What a nanobody needs to hold a mixed polar and greasy surface

The surface to be covered is a patchwork: nonpolar side chains on a helix and neighboring strands, a loop with charged residues of both signs, and a run of aromatic residues. It belongs to a DUF2833 domain-containing protein, the target, and the binder is a nanobody that reaches it mainly through its second and third loops. Every structure here, and every gain, loss or lack of change, is a computed estimate and not a laboratory measurement.

Target sequence: MRIYKANWLHLYMAALALADSDREEMDRLEAGRDPINVLTASSGDPTVHHISDDSGRVLAVGGHQNGVIWFVHTKHTEALSHIGKRRMLRLLARHLIHIKREAHRARPADQFHFTNVVSVDNQAHIKLLEHLGAVWWGDEVTINGHQFRQFFF

Starting binder sequence: QVQLQESGGGLVQPGGSLRLSCAASGRTDSILGMGWFRQAPGKGREFVASIFWPGGRTDYTDSVKGRFTISRDNAKNTMYLQMNNLKPEDTATYYCARFKPTIGLGGEENYDHWGQGTQVTVSS

The two are predicted to dock like this:
Amino acid sequence: MRIYKANWLHLYMAALALADSDREEMDRLEAGRDPINVLTASSGDPTVHHISDDSGRVLAVGGHQNGVIWFVHTKHTEALSHIGKRRMLRLLARHLIHIKREAHRARPADQFHFTNVVSVDNQAHIKLLEHLGAVWWGDEVTINGHQFRQFFF
Amino acid sequence: QVQLQESGGGLVQPGGSLRLSCAASGRTDSILGMGWFRQAPGKGREFVASIFWPGGRTDYTDSVKGRFTISRDNAKNTMYLQMNNLKPEDTATYYCARFKPTIGLGGEENYDHWGQGTQVTVSS
Repeated sequence: MRIYKANWLHLYMAALALADSDREEMDRLEAGRDPINVLTASSGDPTVHHISDDSGRVLAVGGHQNGVIWFVHTKHTEALSHIGKRRMLRLLARHLIHIKREAHRARPADQFHFTNVVSVDNQAHIKLLEHLGAVWWGDEVTINGHQFRQFFF
Repeated sequence: QVQLQESGGGLVQPGGSLRLSCAASGRTDSILGMGWFRQAPGKGREFVASIFWPGGRTDYTDSVKGRFTISRDNAKNTMYLQMNNLKPEDTATYYCARFKPTIGLGGEENYDHWGQGTQVTVSS
């Protein structure tokens, strides 16, 4: 299990195997979008990385721009053993520490460097964010008729 | 759907100030954040500033830091770009756009519902 910069193919593969919870989140934010188009649109972003298992199956992809951070996981992550899931969390946490250090050098006065929203109904993603050390500030917000929480790193 | 309309452009001398407005109407509850971009003749559209609606996080391109301030007025569903100490190189058409409510944020491909643009000309 390793983390590397993603290319178009990693994003395409992630879209084909996108976990139901993140597919539903995509629709909560804006319905009627094609996951392939949404994810592969990021192929030119140098911040975009993938996590894949030793057989080359894409487990997760994510990136950040202008202080907004995002990531999604695939059905292959759901199929991981408990040990495999813990290893993936460790890789995510180390990568997050790395990008936060880079962002801090660029903006040393900022208390937080990354933010986004997550639906209150996406409990799996909320638990992941809490394990990664997300801070929760502000009121819930309504987007497209759904309730979201804002997280910060 | 969301409609965005820019206003406040004009002709100004170097060192002068302008305030651009971007008024949002329609389904404004779908707005996660907004940004300003600009395009000079013969050049690509470049990022200027952004504001993320929840929490008010702002970001700026380096060439405008300390001179431009992005802000919003929730009561009016309006975003502003206060431009101070304007320079000839700030001459461009300025566009506002909505952050797509999306996974996979990136450059201009992660913005939509672009306004029609407002011209800013900085000249002696």

In the starting model, the binder's second loop lies over target residues Val68, Thr115 and Gln150, with Arg57 and Asp59 pairing with Asp110 and Arg107. Its third loop places Ile103 against Met26, Trp70 and Val72, while Arg98 pairs with Glu30. This design is the first template; a candidate replaces it only if it is predicted to bind better.

What happens with Arg27Ser in the first loop and Gly104Arg in the third? Arg27 hydrogen-bonds to the target's Asn144, while Gly104 only grazes Ser42 and Trp70.

Result: The candidate is predicted to bind worse, and the template stays. The model settles on no reliable placement for either new residue. Arginine's charge and bulk may suit the surroundings of Trp70 poorly.

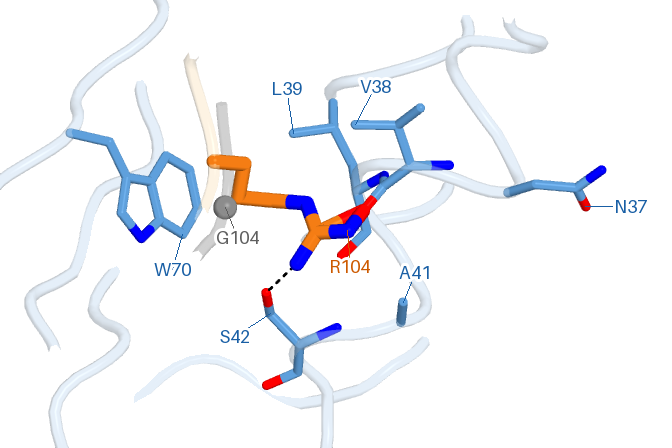
Close-up of Gly104Arg, old side chain gray, new one orange, and target residues Asn37, Val38, Leu39, Ala41, Ser42 and Trp70 blue. These views use one predicted model apiece and draw its polar contacts as dashes; the text counts only contacts that most of the models share.

Can the second loop take Ser50Thr with Pro54Glu? Ser50 has a slight contact with Asn66; Pro54 rests on Gln150 and hydrogen-bonds to it through its backbone.

Result: The predicted effect is negative, so the template is unchanged. Neither new side chain is placed with confidence, and the contacts leave the reason open.

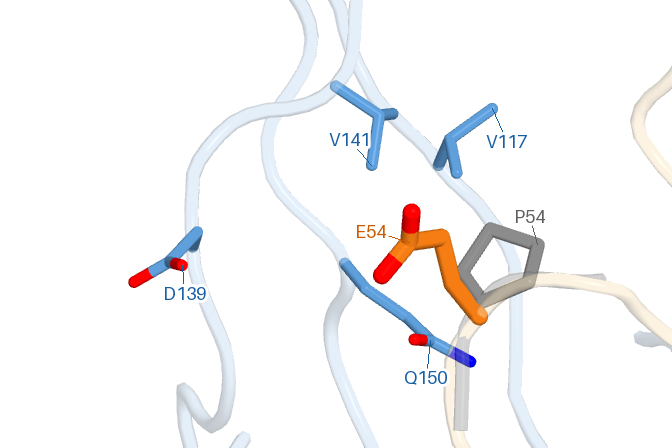
Close-up of Pro54Glu, laid onto the earlier design's pose, with target residues Val117, Asp139, Val141 and Gln150.

What if Arg57Pro in the second loop joins Gly104Leu in the third? Arg57 forms a salt bridge with Asp110, but also sits near the like-charged Arg107. Gly104 still has only its faint touches.

Result: By the score, this candidate is far superior and becomes the template. The binder shifts; Pro57 now lies against Gly67 and the stretch from Phe112 to Thr115, and Leu104 meets Val38. Nonpolar side chains probably suit these neighbors, though the two substitutions are not separated.

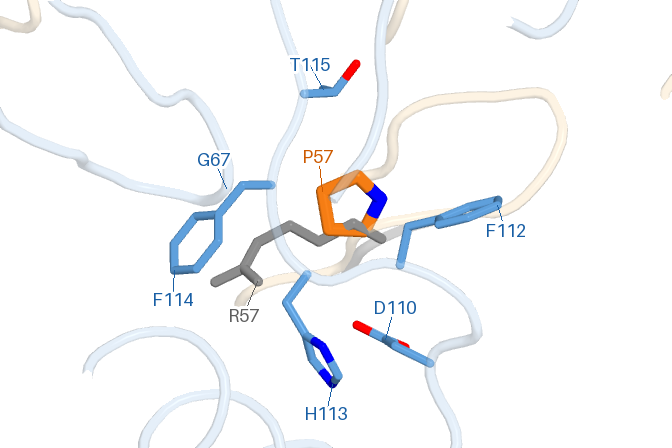
Close-up of Arg57Pro, the old binder laid onto the new pose, with target residues Gly67, Asp110, Phe112, His113, Phe114 and Thr115.

How does the third loop respond to Pro101Gly, Leu104Phe and Leu105Val together? In the template, Pro101 contacts Ile143, Leu104 contacts Val38, and Leu105 covers His64, Gln65, Val68 and Trp70.

Result: The model sees essentially no difference, and the template is kept. Phe104 reaches Leu18, Met26, Val38, Leu39 and Val72, but Gly101 loses its hold on Ile143 and Val105 touches only Val38. Gains and losses in nonpolar contact may cancel.

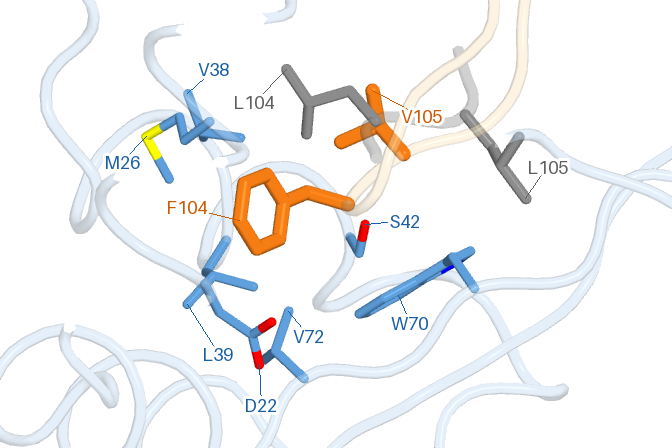
Close-up of Leu104Phe and Leu105Val with target residues Asp22, Met26, Val38, Leu39, Ser42, Trp70 and Val72.

Would larger aromatic residues help in the second loop, as Gly55Phe and Pro57Tyr? Gly55 skims Gln111 and Phe112, while Pro57 lies along Gly67 and Phe112 to Thr115.

Result: This candidate is much less likely to bind, by the model, and the template remains. Neither aromatic residue gets a dependable position. Their added bulk may be hard to fit where glycine and proline sit.

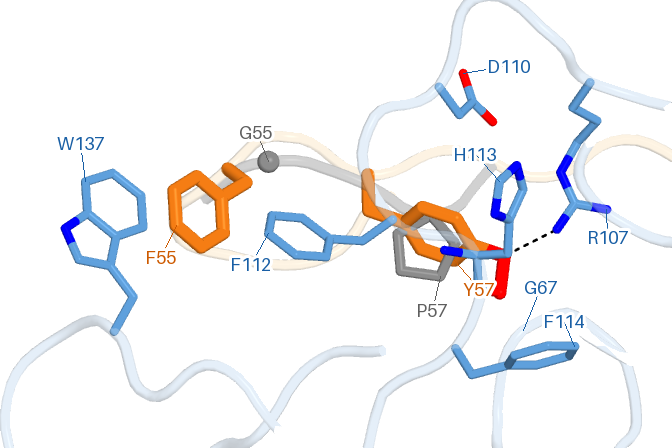
Close-up of Pro57Tyr and Gly55Phe with target residues Gly67, Arg107, Asp110, Phe112, His113, Phe114 and Trp137.

What do Asp29Pro in the first loop and Gly55Asp in the second do? Asp29 barely meets Val141, and Gly55 has its light contact with Gln111 and Phe112.

Result: The candidate is inferior by the score; the template holds. Pro29 has no steady contact, while Asp55 lightly touches Gln111, Phe112 and Trp137. These small changes do not clearly explain the drop.

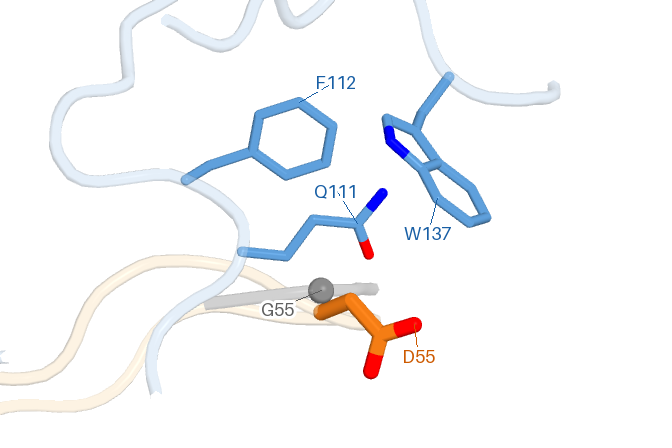
Close-up of Gly55Asp with target residues Gln111, Phe112 and Trp137.

Can the second loop exchange an aromatic ring for a small polar group and gain a branched side chain nearby, through Phe52Ser and Gly56Ile? Phe52 packs against Val68 and Thr115; Gly56 brushes Phe112 and Phe152.

Result: A large negative effect is predicted, and the template stands. Both replacements lack a trustworthy placement. Serine is probably too small and polar to replace phenylalanine beside Val68.

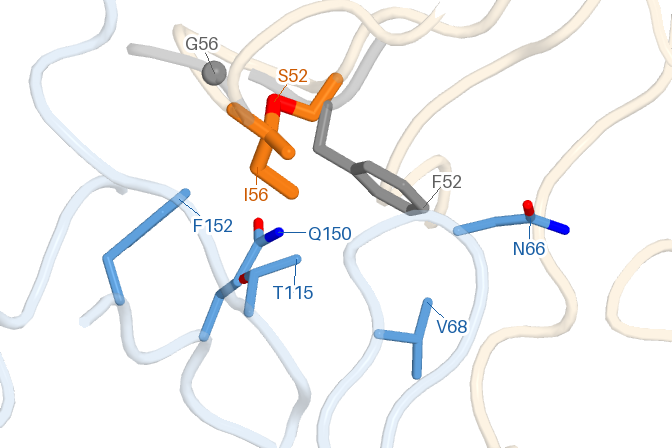
Close-up of Gly56Ile and Phe52Ser with target residues Asn66, Val68, Thr115, Gln150 and Phe152.

What follows from Ser50Gly, Pro54Tyr and Lys100Asn? Ser50 just touches Asn66, Pro54 lies on Trp137 and Phe152, and Lys100 in the third loop makes a salt bridge with Glu30.

Result: Binding is predicted to be far worse, leaving the template in place. The new residues cannot be located with confidence. Asparagine is uncharged, so losing the attraction to Glu30 is one plausible cost.

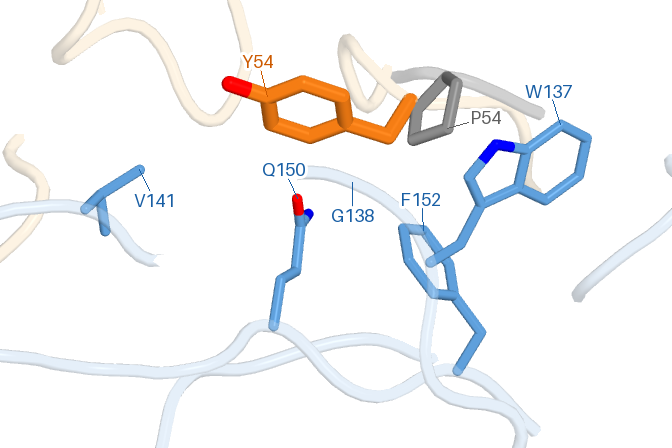
Close-up of Pro54Tyr, laid onto the earlier design's pose, with target residues Trp137, Gly138, Val141, Gln150 and Phe152.

Do Gly55Asn, Pro57Ser and Leu105Phe work together? Gly55 grazes Gln111 and Phe112, Pro57 covers Gly67 and Phe112 to Thr115, and Leu105 spans His64, Gln65, Val68 and Trp70.

Result: The score puts this candidate far below the template, which is retained. No new residue has a reliable pose. Serine offers less nonpolar surface than proline, a possible loss near Phe112 and Phe114.

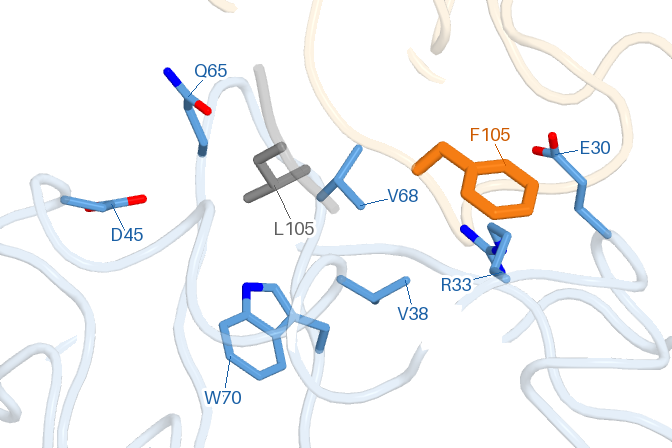
Close-up of Leu105Phe, laid onto the earlier design's pose, with target residues Glu30, Arg33, Val38, Asp45, Gln65, Val68 and Trp70.

What about Trp53His and Asp59Asn in the second loop, with Leu105Trp in the third? Trp53 hydrogen-bonds to Gln150 through its backbone, Asp59 bonds to Asn66 and pairs with Arg107, and Leu105 has the four contacts just described.

Result: The candidate is far more likely to bind, by the model, and is the new template. His53 packs on Phe112, Trp137 and Phe152; Asn59 hydrogen-bonds to the backbone of Asn66 and Gly67; Trp105 touches Gln65, Asn66 and Val68. Histidine's smaller aromatic ring may suit that aromatic cluster, but the credit cannot be divided.

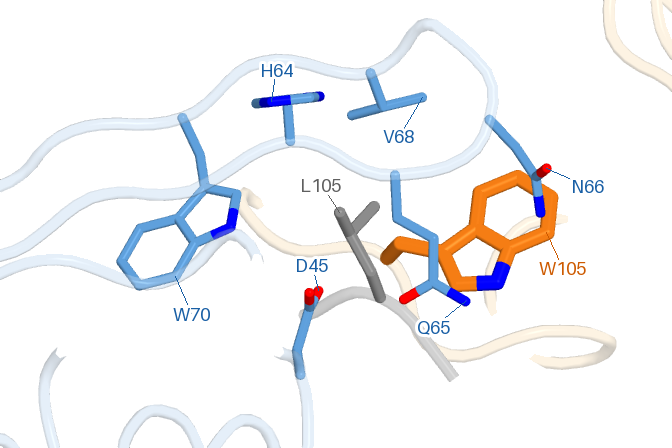
Close-up of Leu105Trp with target residues Asp45, His64, Gln65, Asn66, Val68 and Trp70.

Does Thr58Tyr in the second loop combine well with Trp105Gly in the third? Thr58 bonds to and packs on Asp110, and Trp105 leans on Gln65, Asn66 and Val68.

Result: The predicted effect is positive, and this candidate becomes the template. Tyr58 keeps its backbone hydrogen bond to Asp110 and adds contact with Arg107, while Gly105 keeps only faint touches. A large aromatic side chain with a polar hydroxyl plausibly suits this charged pair.

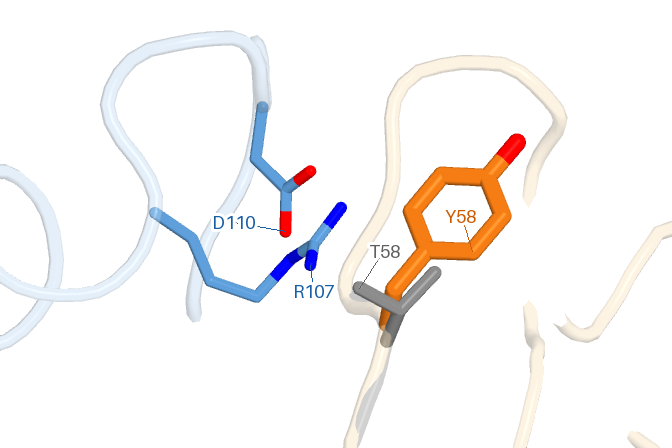
Close-up of Thr58Tyr with target residues Arg107 and Asp110.

How much do two phenylalanines matter, tested by Phe52Gly and Phe99Arg? Phe52, in the second loop, packs on Val68 and Thr115; Phe99, in the third, also packs on Val68.

Result: By the score the candidate is far inferior, so the template is not replaced. The binder shifts, Gly52 barely meets Asn66, and Arg99 still rests on Val68. Losing nonpolar surface at position 52 is a likely contributor.

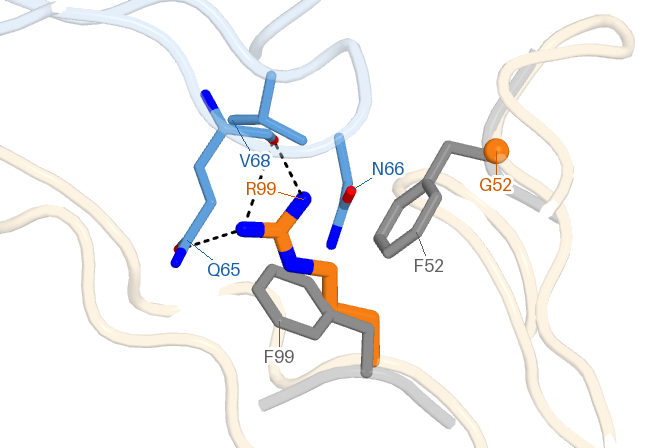
Close-up of Phe52Gly and Phe99Arg, the old binder laid onto the new pose, with target residues Gln65, Asn66 and Val68.

What if Leu32His in the first loop joins Tyr58Phe and Asn59Asp in the second? Leu32 packs on Val141 and Gln150, Tyr58 on Arg107 and Asp110, and Asn59 bonds to the backbone of Asn66 and Gly67.

Result: The model predicts much worse binding, and the template stays. His32 keeps only a backbone hydrogen bond to Gln150, Phe58 loses Arg107, and Asp59 bonds to Asn66 but no longer Gly67. Histidine's greater polarity may weaken the fit beside Val141.

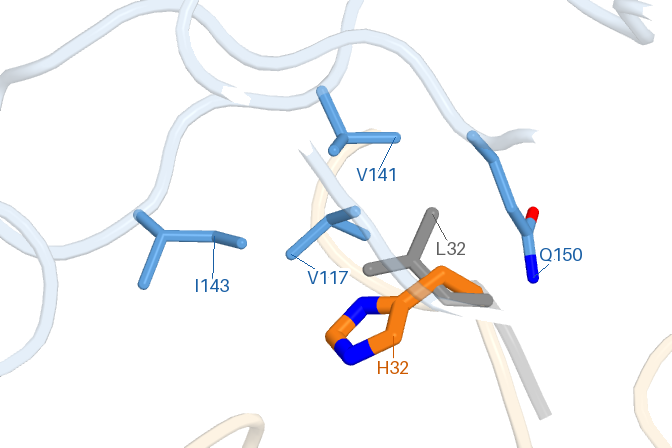
Close-up of Leu32His with target residues Val117, Val141, Ile143 and Gln150.

Can the neighboring glycines of the second loop become Gly55His and Gly56Val? Gly55 makes backbone-to-backbone hydrogen bonds with Gln111 and Phe112, and Gly56 grazes Asp110, Phe112 and Phe152.

Result: A strongly negative effect is predicted; the template is untouched. His55 and Val56 both pack on Trp137, and Val56 also on Phe152, but the backbone bonds at position 55 disappear. Added side-chain bulk may disturb this close approach.

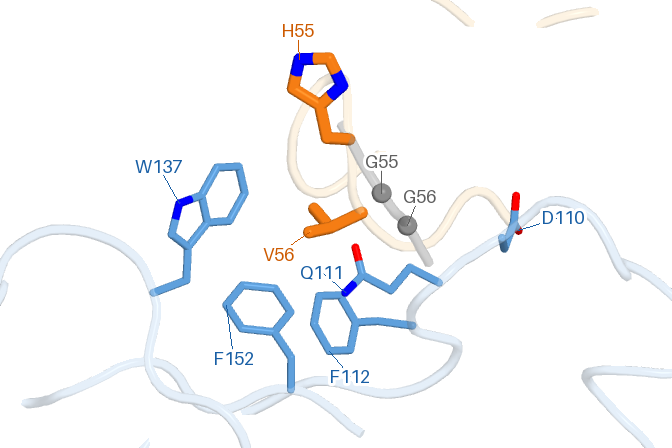
Close-up of Gly56Val and Gly55His with target residues Asp110, Gln111, Phe112, Trp137 and Phe152.

What do Leu32Thr and Asn59Leu change? Leu32 holds Val141 and Gln150, and Asn59 makes its bonds to the backbone of Asn66 and Gly67.

Result: The candidate is less likely to bind, by the model, and the template remains. Thr32 retains the contacts of Leu32. Leu59 packs on Asn66, Gly67 and Arg107, but its nonpolar side chain cannot hydrogen-bond, a probable cost.

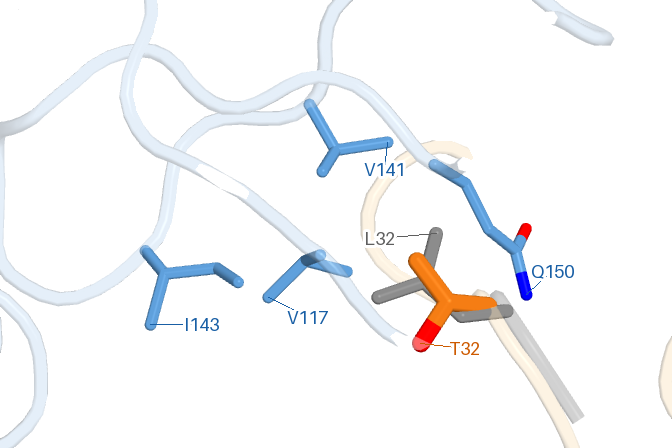
Close-up of Leu32Thr with target residues Val117, Val141, Ile143 and Gln150.

What happens with Gly55Ala in the second loop and Pro101Leu and Gly106Lys in the third? Gly55 bonds to Gln111 and Phe112, Pro101 packs on Val117 and Ile143, and Gly106 makes backbone hydrogen bonds to Gln65 and Asn66.

Result: Predicted binding is far worse, and the template is kept. Ala55 and Leu101 preserve their contacts, but Lys106 barely touches Gln65. The long, charged side chain may interfere with that close backbone pairing.

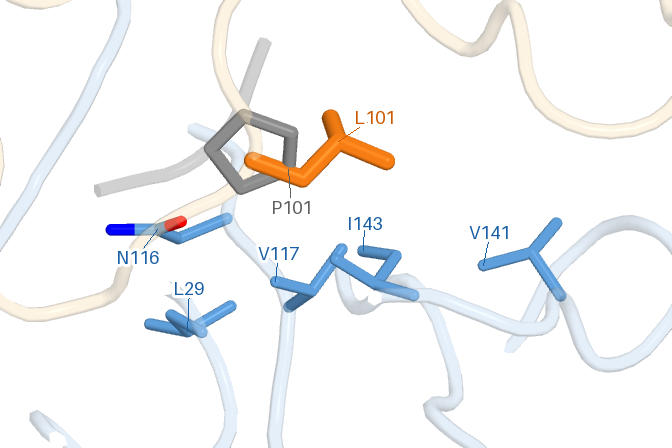
Close-up of Pro101Leu with target residues Leu29, Asn116, Val117, Val141 and Ile143.

Can aliphatic side chains replace aromatic ones, as His53Leu and Phe99Ile? His53 packs on Phe112, Trp137 and Phe152 and hydrogen-bonds to Trp137; Phe99 packs on Val68.

Result: This candidate is far inferior by the score, and the template stands. The binder shifts, Leu53 barely touches Gln150, and Ile99 finds no steady contact. Leucine lacks histidine's aromatic, polar character, which may matter here.

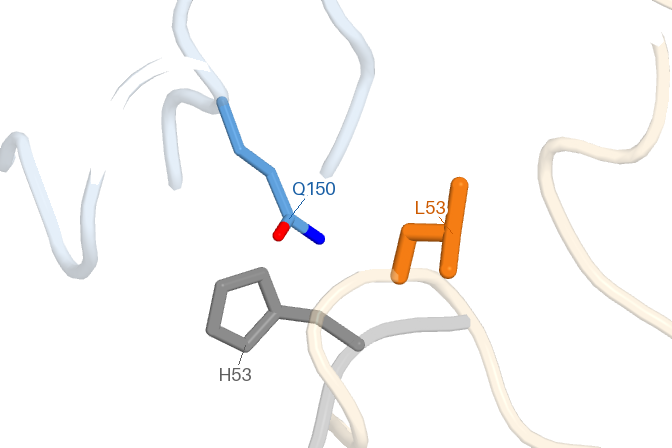
Close-up of His53Leu, the old binder laid onto the new pose, with target residue Gln150.

The overall best is therefore the template carrying His53, Pro57, Tyr58, Asn59, Leu104 and Gly105, predicted to bind far better than the starting design.

Final binder sequence: QVQLQESGGGLVQPGGSLRLSCAASGRTDSILGMGWFRQAPGKGREFVASIFHPGGPYNYTDSVKGRFTISRDNAKNTMYLQMNNLKPEDTATYYCARFKPTILGGGEENYDHWGQGTQVTVSS

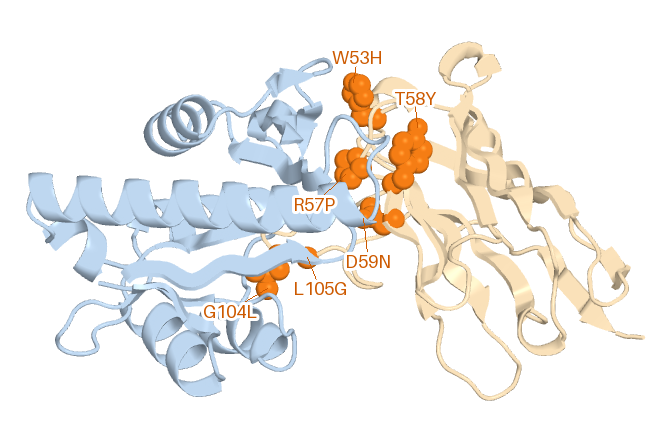
The whole final complex, target pale blue and binder pale orange, with side chains that differ from the start as orange spheres.

What does this target want from a binder? The predictions favor a second loop with Phe52 over Val68 and Thr115, an aromatic, polar His53 among Phe112, Trp137 and Phe152, and a compact, nonpolar Pro57 along Phe112 to Thr115. Beside them, Tyr58 suits Arg107 and Asp110, and Asn59 can hydrogen-bond to the backbone of Asn66 and Gly67. In the first loop, nonpolar Leu32 is the safer choice near Val141. In the third, nonpolar residues at 99, 103 and 104 meet greasy parts of the target, Lys100 pairs with Glu30, and Gly106 keeps its backbone close to Gln65 and Asn66. Position 105 shows no clear preference for size.

The predictions advise against side chains at Gly55, Gly56 and Gly106, and against small replacements for Phe52. Yet every candidate combines substitutions, so these are leanings for single positions, not isolated effects.